# Binder substitutions against the ribonuclease P protein component

Target, the ribonuclease P protein component: MNGVKHRRTYPKAVRIRRRSEFLALQRDGRRRHTSHFVVIRQPSAAAASRLGVTVSARIGNAVVRNQVKRLVREVFRNRRTDLVPASDVLVIAKPGASALTYAQAATELERVLEIVPDR

Starting minibinder: DEEVRAAFQAYMAAEQAIIERYPPSSDAGVEELGYVPEPDDYEDALIDAEEDKFVVLAEALGEERFAEERAIFYGMDYEQLVERYLQ

Predicted complex (target, then binder):
Amino acid sequence: MNGVKHRRTYPKAVRIRRRSEFLALQRDGRRRHTSHFVVIRQPSAAAASRLGVTVSARIGNAVVRNQVKRLVREVFRNRRTDLVPASDVLVIAKPGASALTYAQAATELERVLEIVPDR
Amino acid sequence: DEEVRAAFQAYMAAEQAIIERYPPSSDAGVEELGYVPEPDDYEDALIDAEEDKFVVLAEALGEERFAEERAIFYGMDYEQLVERYLQ
């Protein structure tokens, strides 16, 4: 198949962007924990899953926190179509998450989100 | 190699400028929930800068080489990224 997709793969439609949405999801969503993340999930009214990411202030400075957010976004970018049903997901990174590789973070997040492994 | 390093250095400079432009949130209610909220536009600016980096890298490297470099990038922890891309 033609895989020429140089485009942004994280459009605004899949971003949870407003503080009020973060707070509502944190209050109303189903909370699960992994070693390095708190993951809060709620069914989405939209056709596509959405992600919000935040990190503990104890992880580090803004650069370190943004690196962790990039890692989580990459996992979501690769797996968001595998979330069934489409869901709003808030990921809160805990201390220690800055040491994770992609594979380590993907394993934790896929497990807690109950994403079926690729065949 | 120099193109890859230059693209990442440009992204890191853009990230720094965005951090300096957007002061951190101080919402006490969110602070009580144990996370640090960001200003509404802050995350969008960072994501857009990252997507611009991917466009530049994919164009410079081609799809297969870009996929390889992306896999290397996300296989590293933070210290390894600094060492590889920031001198």

All structures and outcomes here are computed predictions, and none rests on a binding measurement.

## Gly62→Pro

Binder Gly62 sits in a loop and has no lasting contact with the target. The mutant ranks better than the starting design and becomes the reference, the design on which further substitutions are made and judged.

Proline makes no lasting contact either, but binder Phe73 and Tyr74 replace binder Tyr11 against target Arg70. Proline restricts the backbone, so a stiffer loop may help position the following helix.

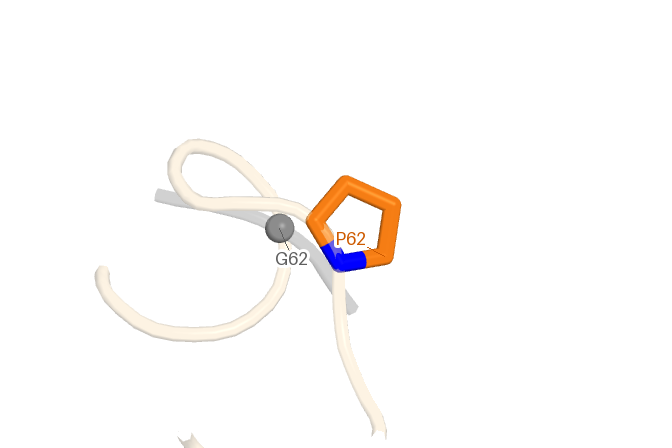
Gly62→Pro, with the old residue gray and the new one orange; target residues, blue in close-ups, are too distant to appear here. In every panel, a dashed line is a polar contact in that particular model; a bond that most other predictions lack is treated as absent in the text.

## Glu15→Trp/Leu33→Tyr/Tyr35→Asn

In helix 1, binder Glu15 hydrogen-bonds to target Asn66 and forms a salt bridge with target Arg70. Binder Leu33 in helix 2 has no regular partner, while loop residue Tyr35 lies against target Phe22, Gln26 and Thr54.

The mutant ranks far worse, and no reliable complex is predicted. Losing both a charge pair and an aromatic surface is a plausible cause.

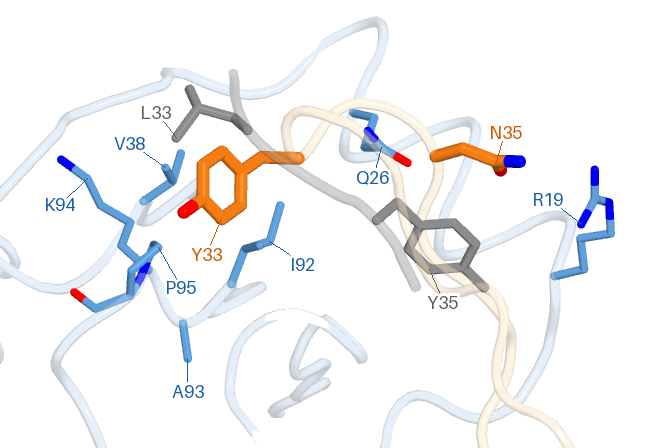
Leu33→Tyr/Tyr35→Asn, with target residues including Arg19, Gln26 and Ile92.

## Glu43→Leu/Ile47→Leu/Tyr78→Ile

On binder helix 3, Glu43 pairs with target Lys69 and Arg73, and Ile47 nestles among target Tyr10, Arg15 and Arg73. Binder Tyr78 in helix 5 meets target Val63 and Gln67.

These substitutions are expected to hurt greatly, and the binder's placement becomes uncertain. Removing a charge while reshaping two packing residues may be too disruptive, though their effects cannot be separated here.

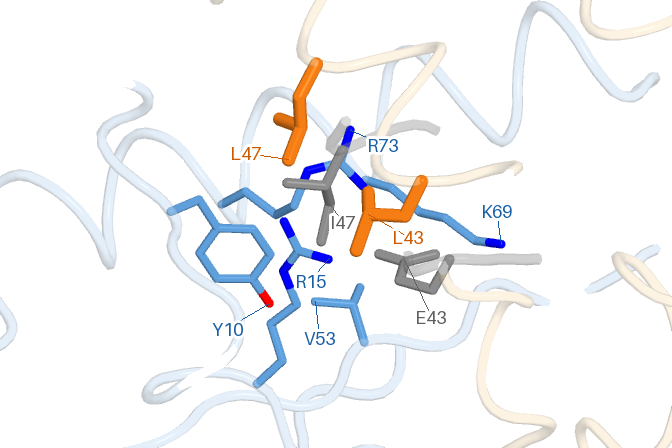
Glu43→Leu/Ile47→Leu near target Tyr10, Arg15, Lys69 and Arg73.

## Val36→Glu/Val55→Glu/Arg70→Phe

Binder loop residue Val36 has a backbone hydrogen bond to target Thr54 and touches target Val55 and Ala57. The binder's own Val55, in helix 3, grazes target Arg8. Binder Arg70 in helix 4 forms a salt bridge with target Glu74, close to the like-charged target Arg77.

The mutant ranks far worse and yields no dependable binding mode. Phenylalanine cannot pair with target Glu74, which may contribute.

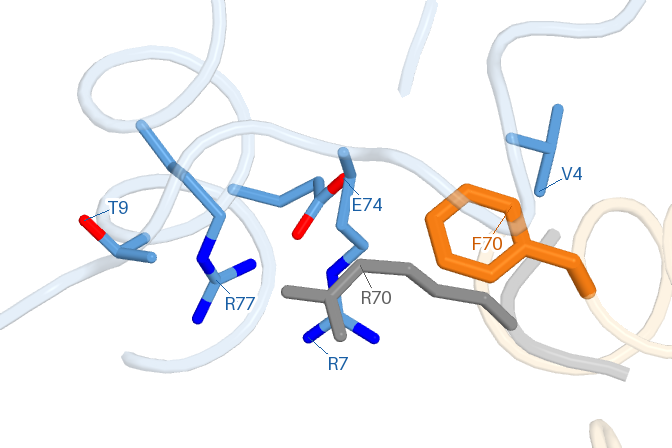
Binder Arg70→Phe, with target residues including Thr9, Glu74 and Arg77.

## Pro37→Asp/Asp44→Trp/Glu51→Phe

Binder loop residue Pro37 brushes target Arg19. In binder helix 3, Asp44 pairs with target Arg15 and Arg17, while Glu51 rests on target Arg8 and Tyr10 and hydrogen-bonds to the target Thr9 backbone.

The combination is expected to hurt badly, leaving no trustworthy pose. Bulky neutral rings are probably poor replacements for acids facing this arginine-rich patch.

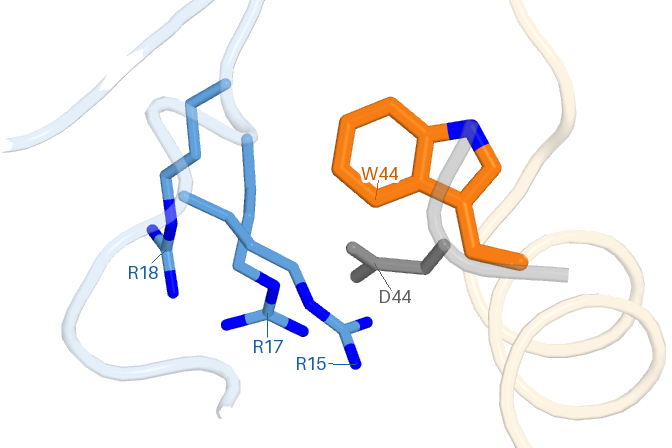
Asp44→Trp, overlaid on the reference pose beside target Arg15, Arg17 and Arg18.

## Val36→Glu/Glu68→Arg/Arg70→Met

Binder Val36 contacts target Thr54, Val55 and Ala57. In binder helix 4, Glu68 has no stable target partner and Arg70 pairs with target Glu74.

This mutant ranks far worse. The new Glu36 forms a salt bridge with target Arg19, but neither Arg68 nor Met70 engages the target, and binder Phe73 leaves target Arg70. The added charge pair apparently cannot make up for the lost contacts.

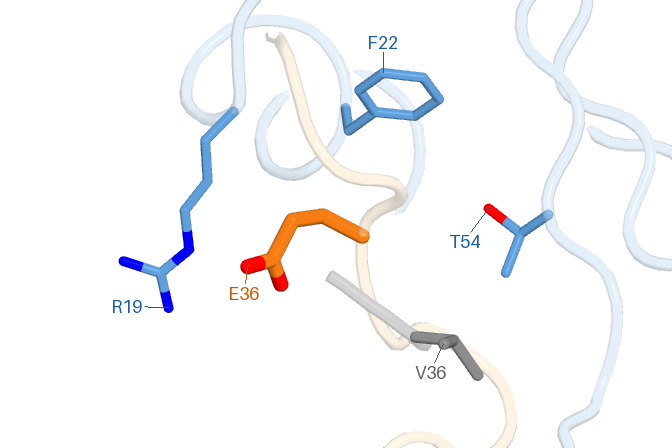
Val36→Glu near target Arg19, Phe22 and Thr54, with the old binder overlaid on the new pose.

## Ile47→Tyr

Binder Ile47 fits against target Tyr10, Arg15 and Arg73. Tyrosine here is expected to hurt.

The ring still reaches target Tyr10 and Arg15 but loses Arg73. Arginine side chains have nonpolar stems, and compact, branched isoleucine may fit between them better than a long, flat ring.

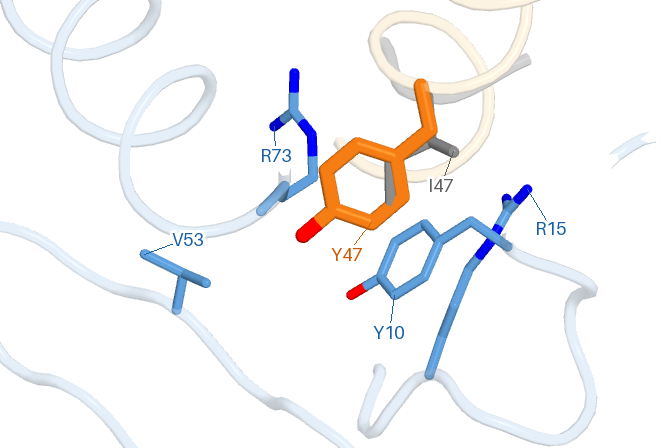
Ile47→Tyr among target Tyr10, Arg15, Val53 and Arg73.

## Glu38→Met/Asp48→Leu/Phe73→Leu

Binder Glu38, in a loop, pairs with target Lys69, and binder Asp48 in helix 3 with target Arg15. Binder Phe73 in helix 4 leans on target Arg70.

The result ranks far worse, with no credible arrangement of the two proteins. Neutralizing acids that face a positive surface is a likely cost, and losing the ring may add to it.

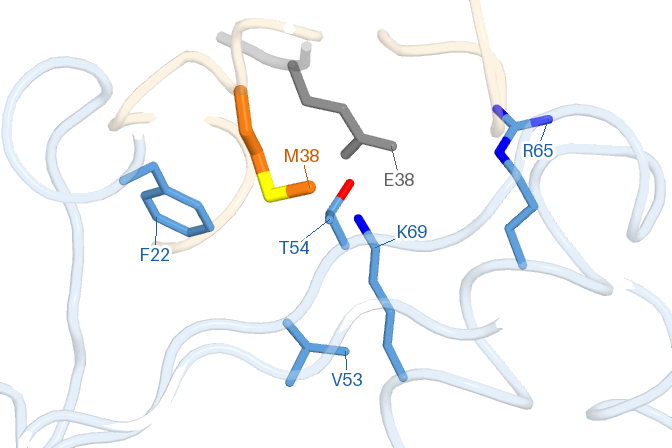
Glu38→Met on the reference pose, with target residues including Arg65 and Lys69.

## Glu38→Thr

Here the binder's salt-bridge partner for target Lys69 changes alone. The mutant ranks worse.

Threonine hardly reaches the lysine, and binder Val36 loses its backbone hydrogen bond to target Thr54. Glutamate's length and charge both seem useful for holding this loop against the target.

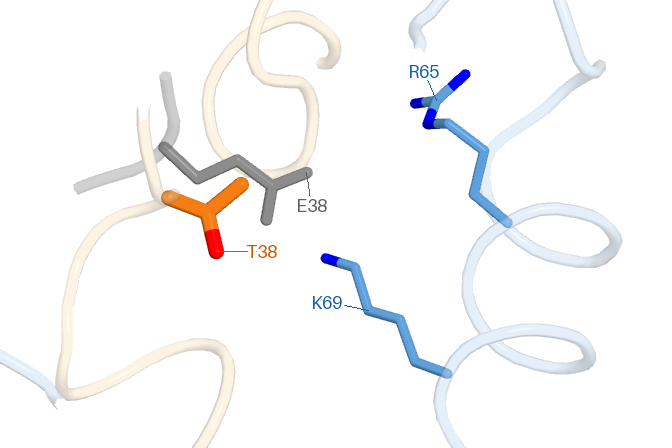
Glu38→Thr beside target Arg65 and Lys69.

## Glu43→Gln/Asp77→Pro/Tyr78→Thr

Binder Glu43 pairs with target Lys69 and Arg73, and binder loop residue Asp77 skims target Gln67. Binder Tyr78 touches target Val63 and has a backbone hydrogen bond to target Gln67.

Together the substitutions are expected to help, and all three enter the reference. Thr78 keeps the tyrosine's contacts and adds a hydrogen bond to target Arg70. Pro77 lightly touches target Gln67 and Ser98, while Gln43 gives up the salt bridges. Binder Tyr35 also gains packing with target Val55, Ser56 and Ile92. Proline may steady the entry into helix 5, but no substitution can be credited alone.

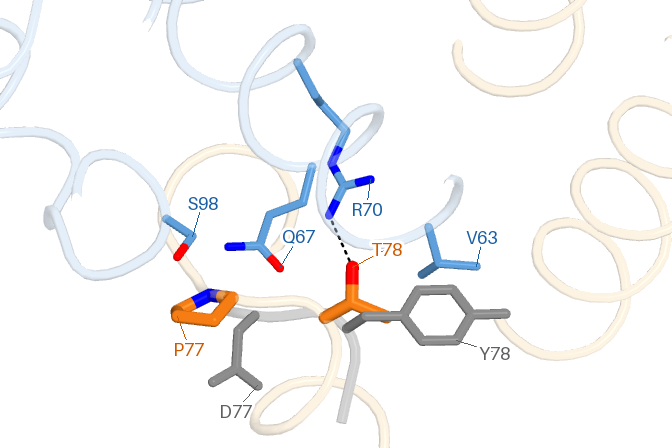
Asp77→Pro/Tyr78→Thr with target Val63, Gln67, Arg70 and Ser98.

## Gln43→Trp/Asp48→Glu/Phe66→Asp

Binder Gln43 is in marginal contact with target Lys69 and Arg73, as binder Asp48 now is with target Arg8. Binder Phe66 in helix 4 rests against target Lys5.

The mutant ranks far worse and cannot be placed reliably. Tryptophan may crowd the interface, or replacing phenylalanine with a short acid may unsettle helix 4.

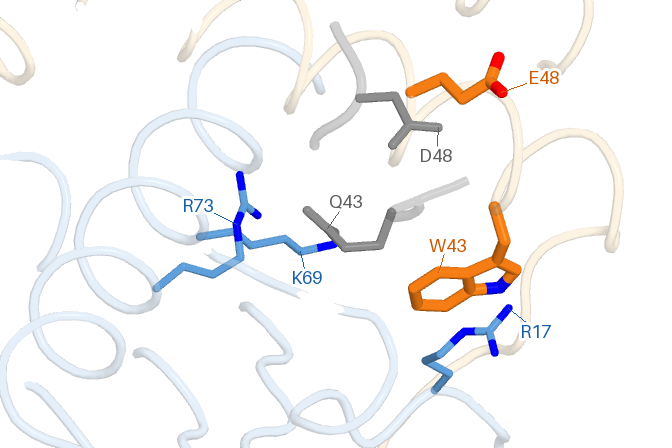
Gln43→Trp/Asp48→Glu on the reference pose, near target Arg17, Lys69 and Arg73.

## Glu15→Arg/Arg70→Tyr/Phe73→Asp

Binder Glu15 hydrogen-bonds to target Asn66. Binder Arg70 contacts target Thr9, Glu74 and Arg77, and binder Phe73 lies on target Arg70.

This set is expected to hurt severely, and no convincing complex emerges. An arginine at binder position 15 could be repelled by the basic surface, while the other changes remove a salt bridge and aromatic packing.

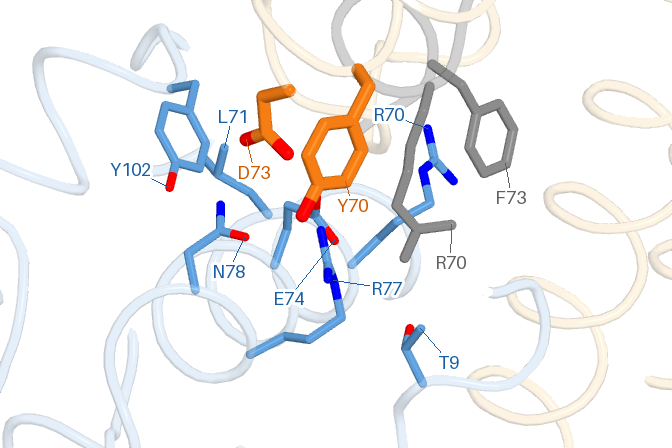
Binder Arg70→Tyr/Phe73→Asp on the reference pose, with target residues including Arg70, Glu74 and Arg77.

## Pro62→Ile

Binder Pro62 only grazes target Lys5. With isoleucine, the design ranks far worse and its pose becomes unreliable.

So faint a contact does not explain the drop. Proline outranks both glycine and isoleucine here, which suggests that its value lies in shaping the loop.

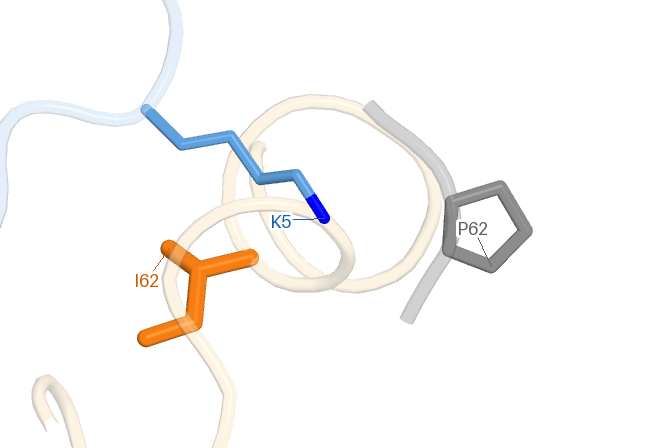
Pro62→Ile, overlaid on the reference pose near target Lys5.

## Val55→Glu/Thr78→Tyr/Leu81→Ala

Binder Val55 rests on target Arg7. In binder helix 5, Thr78 contacts target Val63, Gln67 and Arg70, and Leu81 just reaches that same arginine.

The mutant ranks far worse, and the binder shifts. Glu55 only brushes target Arg7, Tyr78 retains only target Val63, and Ala81 has no lasting contact. Salt bridges gained elsewhere do not rescue it. Earlier references carry Tyr78, so the loss of nonpolar bulk at binder positions 55 and 81 may matter more.

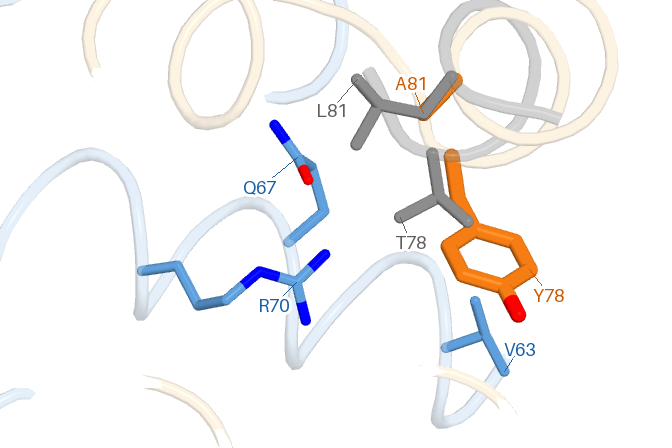
Thr78→Tyr/Leu81→Ala with target Val63, Gln67 and Arg70.

## Asp52→Phe

Binder Asp52 in helix 3 forms a salt bridge with target Arg8. The mutant ranks about the same and is not carried forward.

Phenylalanine finds no stable partner, and binder Glu51 loses its contacts with target Arg8 and Thr9. This charge pair appears dispensable, perhaps because water competes well at the edge of an interface.

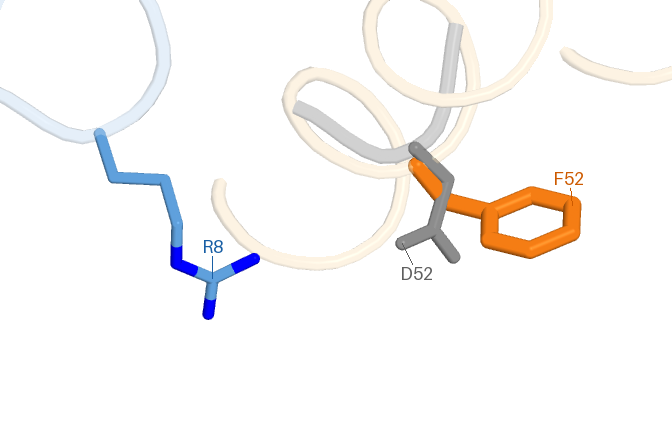
Asp52→Phe beside target Arg8.

## Gln43→Glu/Phe54→Glu/Thr78→Tyr

In binder helix 3, Gln43 lightly touches target Lys69 and Arg73, and Phe54 skims target Arg7. Binder Thr78 meets target Val63 and hydrogen-bonds to target Gln67 and Arg70.

The mutant ranks better and becomes the reference. Glu43 restores the salt bridges to target Lys69 and Arg73, Tyr78 lies against target Val63 and Gln67, and Glu54 has no fixed partner. In a shifted pose, binder Glu50 pairs with target Arg70 and binder Gly75 bonds backbone to backbone with target Tyr102, although binder Tyr35 loses some packing. Extra negative charge plausibly suits this basic target, but the individual contributions are unresolved.

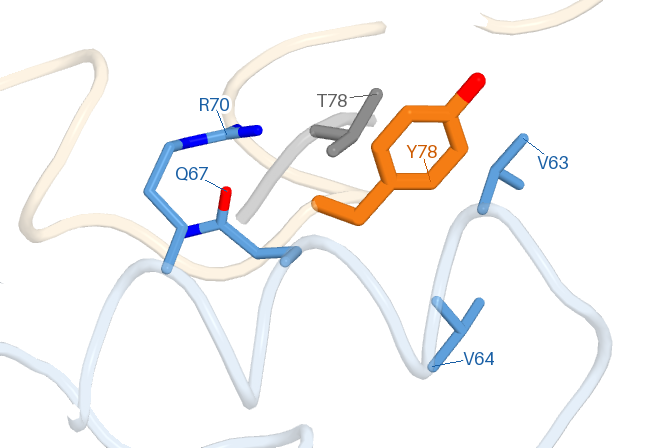
Thr78→Tyr with target Val63, Val64, Gln67 and Arg70.

## Leu33→Tyr/Phe73→Gln/Pro77→Tyr

Binder Leu33 brushes target Gln26. Binder Phe73 holds target Arg70 through packing and a backbone hydrogen bond, and binder Pro77 now sits against target Ala99, Leu100 and Thr101.

The substitutions are expected to hurt greatly, and the binding mode is left undefined. Losing the phenyl ring and proline's backbone constraint may disturb the junction of helices 4 and 5.

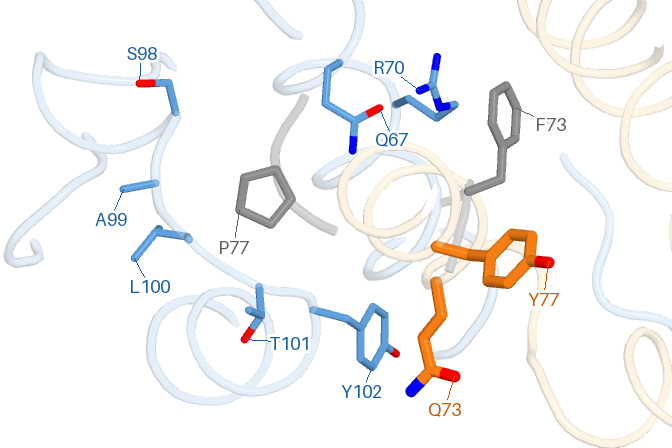
Phe73→Gln/Pro77→Tyr on the reference pose, with target residues including Arg70, Ala99, Leu100 and Thr101.

## Ile47→Leu

Binder Ile47 still contacts target Tyr10, Arg15 and Arg73. Its isomer leucine ranks worse.

Of those partners, only target Tyr10 remains. As tyrosine also falls short, this site seems to select for isoleucine's shape, with its branch next to the backbone, beyond simple hydrophobicity.

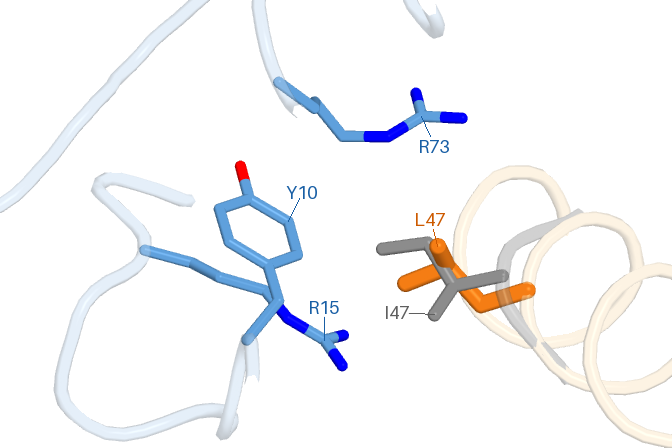
Ile47→Leu with target Tyr10, Arg15 and Arg73.

## Val36→Ser/Asp40→Glu/Glu43→Trp

Binder Val36 has a backbone hydrogen bond to target Thr54, and Asp40 in the same loop grazes target Arg17 and Arg18. Binder Glu43 pairs with target Lys69 and Arg73.

The mutant ranks far worse. Trp43 spreads over target Tyr10, Arg15, Val53 and Arg73, and Glu40 leans on target Arg17, but Ser36 makes only glancing contact. The added packing apparently fails to offset the lost salt bridges and backbone hydrogen bond.

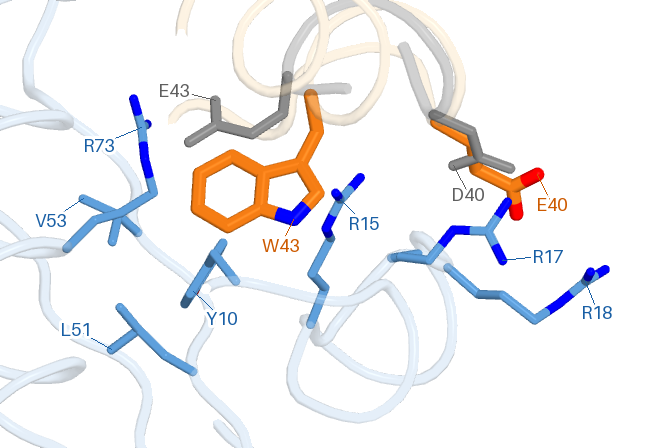
Asp40→Glu/Glu43→Trp, with target residues including Tyr10, Arg15, Arg17 and Arg73.

## The resulting design: Phe54→Glu/Gly62→Pro/Asp77→Pro

The best design overall is: DEEVRAAFQAYMAAEQAIIERYPPSSDAGVEELGYVPEPDDYEDALIDAEEDKEVVLAEALPEERFAEERAIFYGMPYEQLVERYLQ

It ranks far better than the start, and its interface is predicted with confidence. Binder positions 43 and 78 are back to their starting residues.

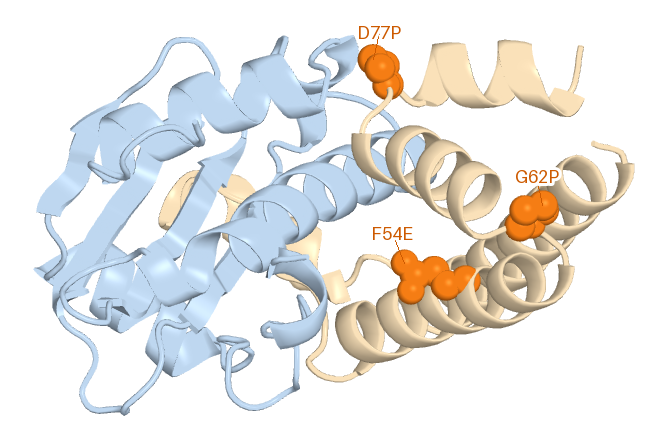
The whole final complex, with the target pale blue, the binder pale orange and side chains that differ from the start as orange spheres.

## What this target wants from a binder

The predictions favor an acidic face against the target's lysines and arginines. Binder Glu38 pairs with target Lys69, Glu43 with target Lys69 and Arg73, Asp44 with target Arg15 and Arg17, and Glu50 with target Arg70 and Arg73. Of these, only Glu38 is tested alone. Binder Arg70 supplies the opposite charge for target Glu74, while binder Glu15 and Tyr42 hydrogen-bond to target Asn66.

For packing, they favor isoleucine at binder position 47. The best design also keeps aromatic rings at binder positions 35, 73, 74 and 78, against target Phe22, Gln26, Val63, Gln67 and Arg70, although threonine is workable at 78. Proline is favored at binder position 62, probably for loop shape, and with less certainty at 77.

The predictions argue against reshaping Ile47, replacing Pro62 or neutralizing Glu38 in the binder. Combinations that trade central acids for bulky nonpolar residues, or replace binder Val36 or Arg70, also rank poorly, even when new contacts appear.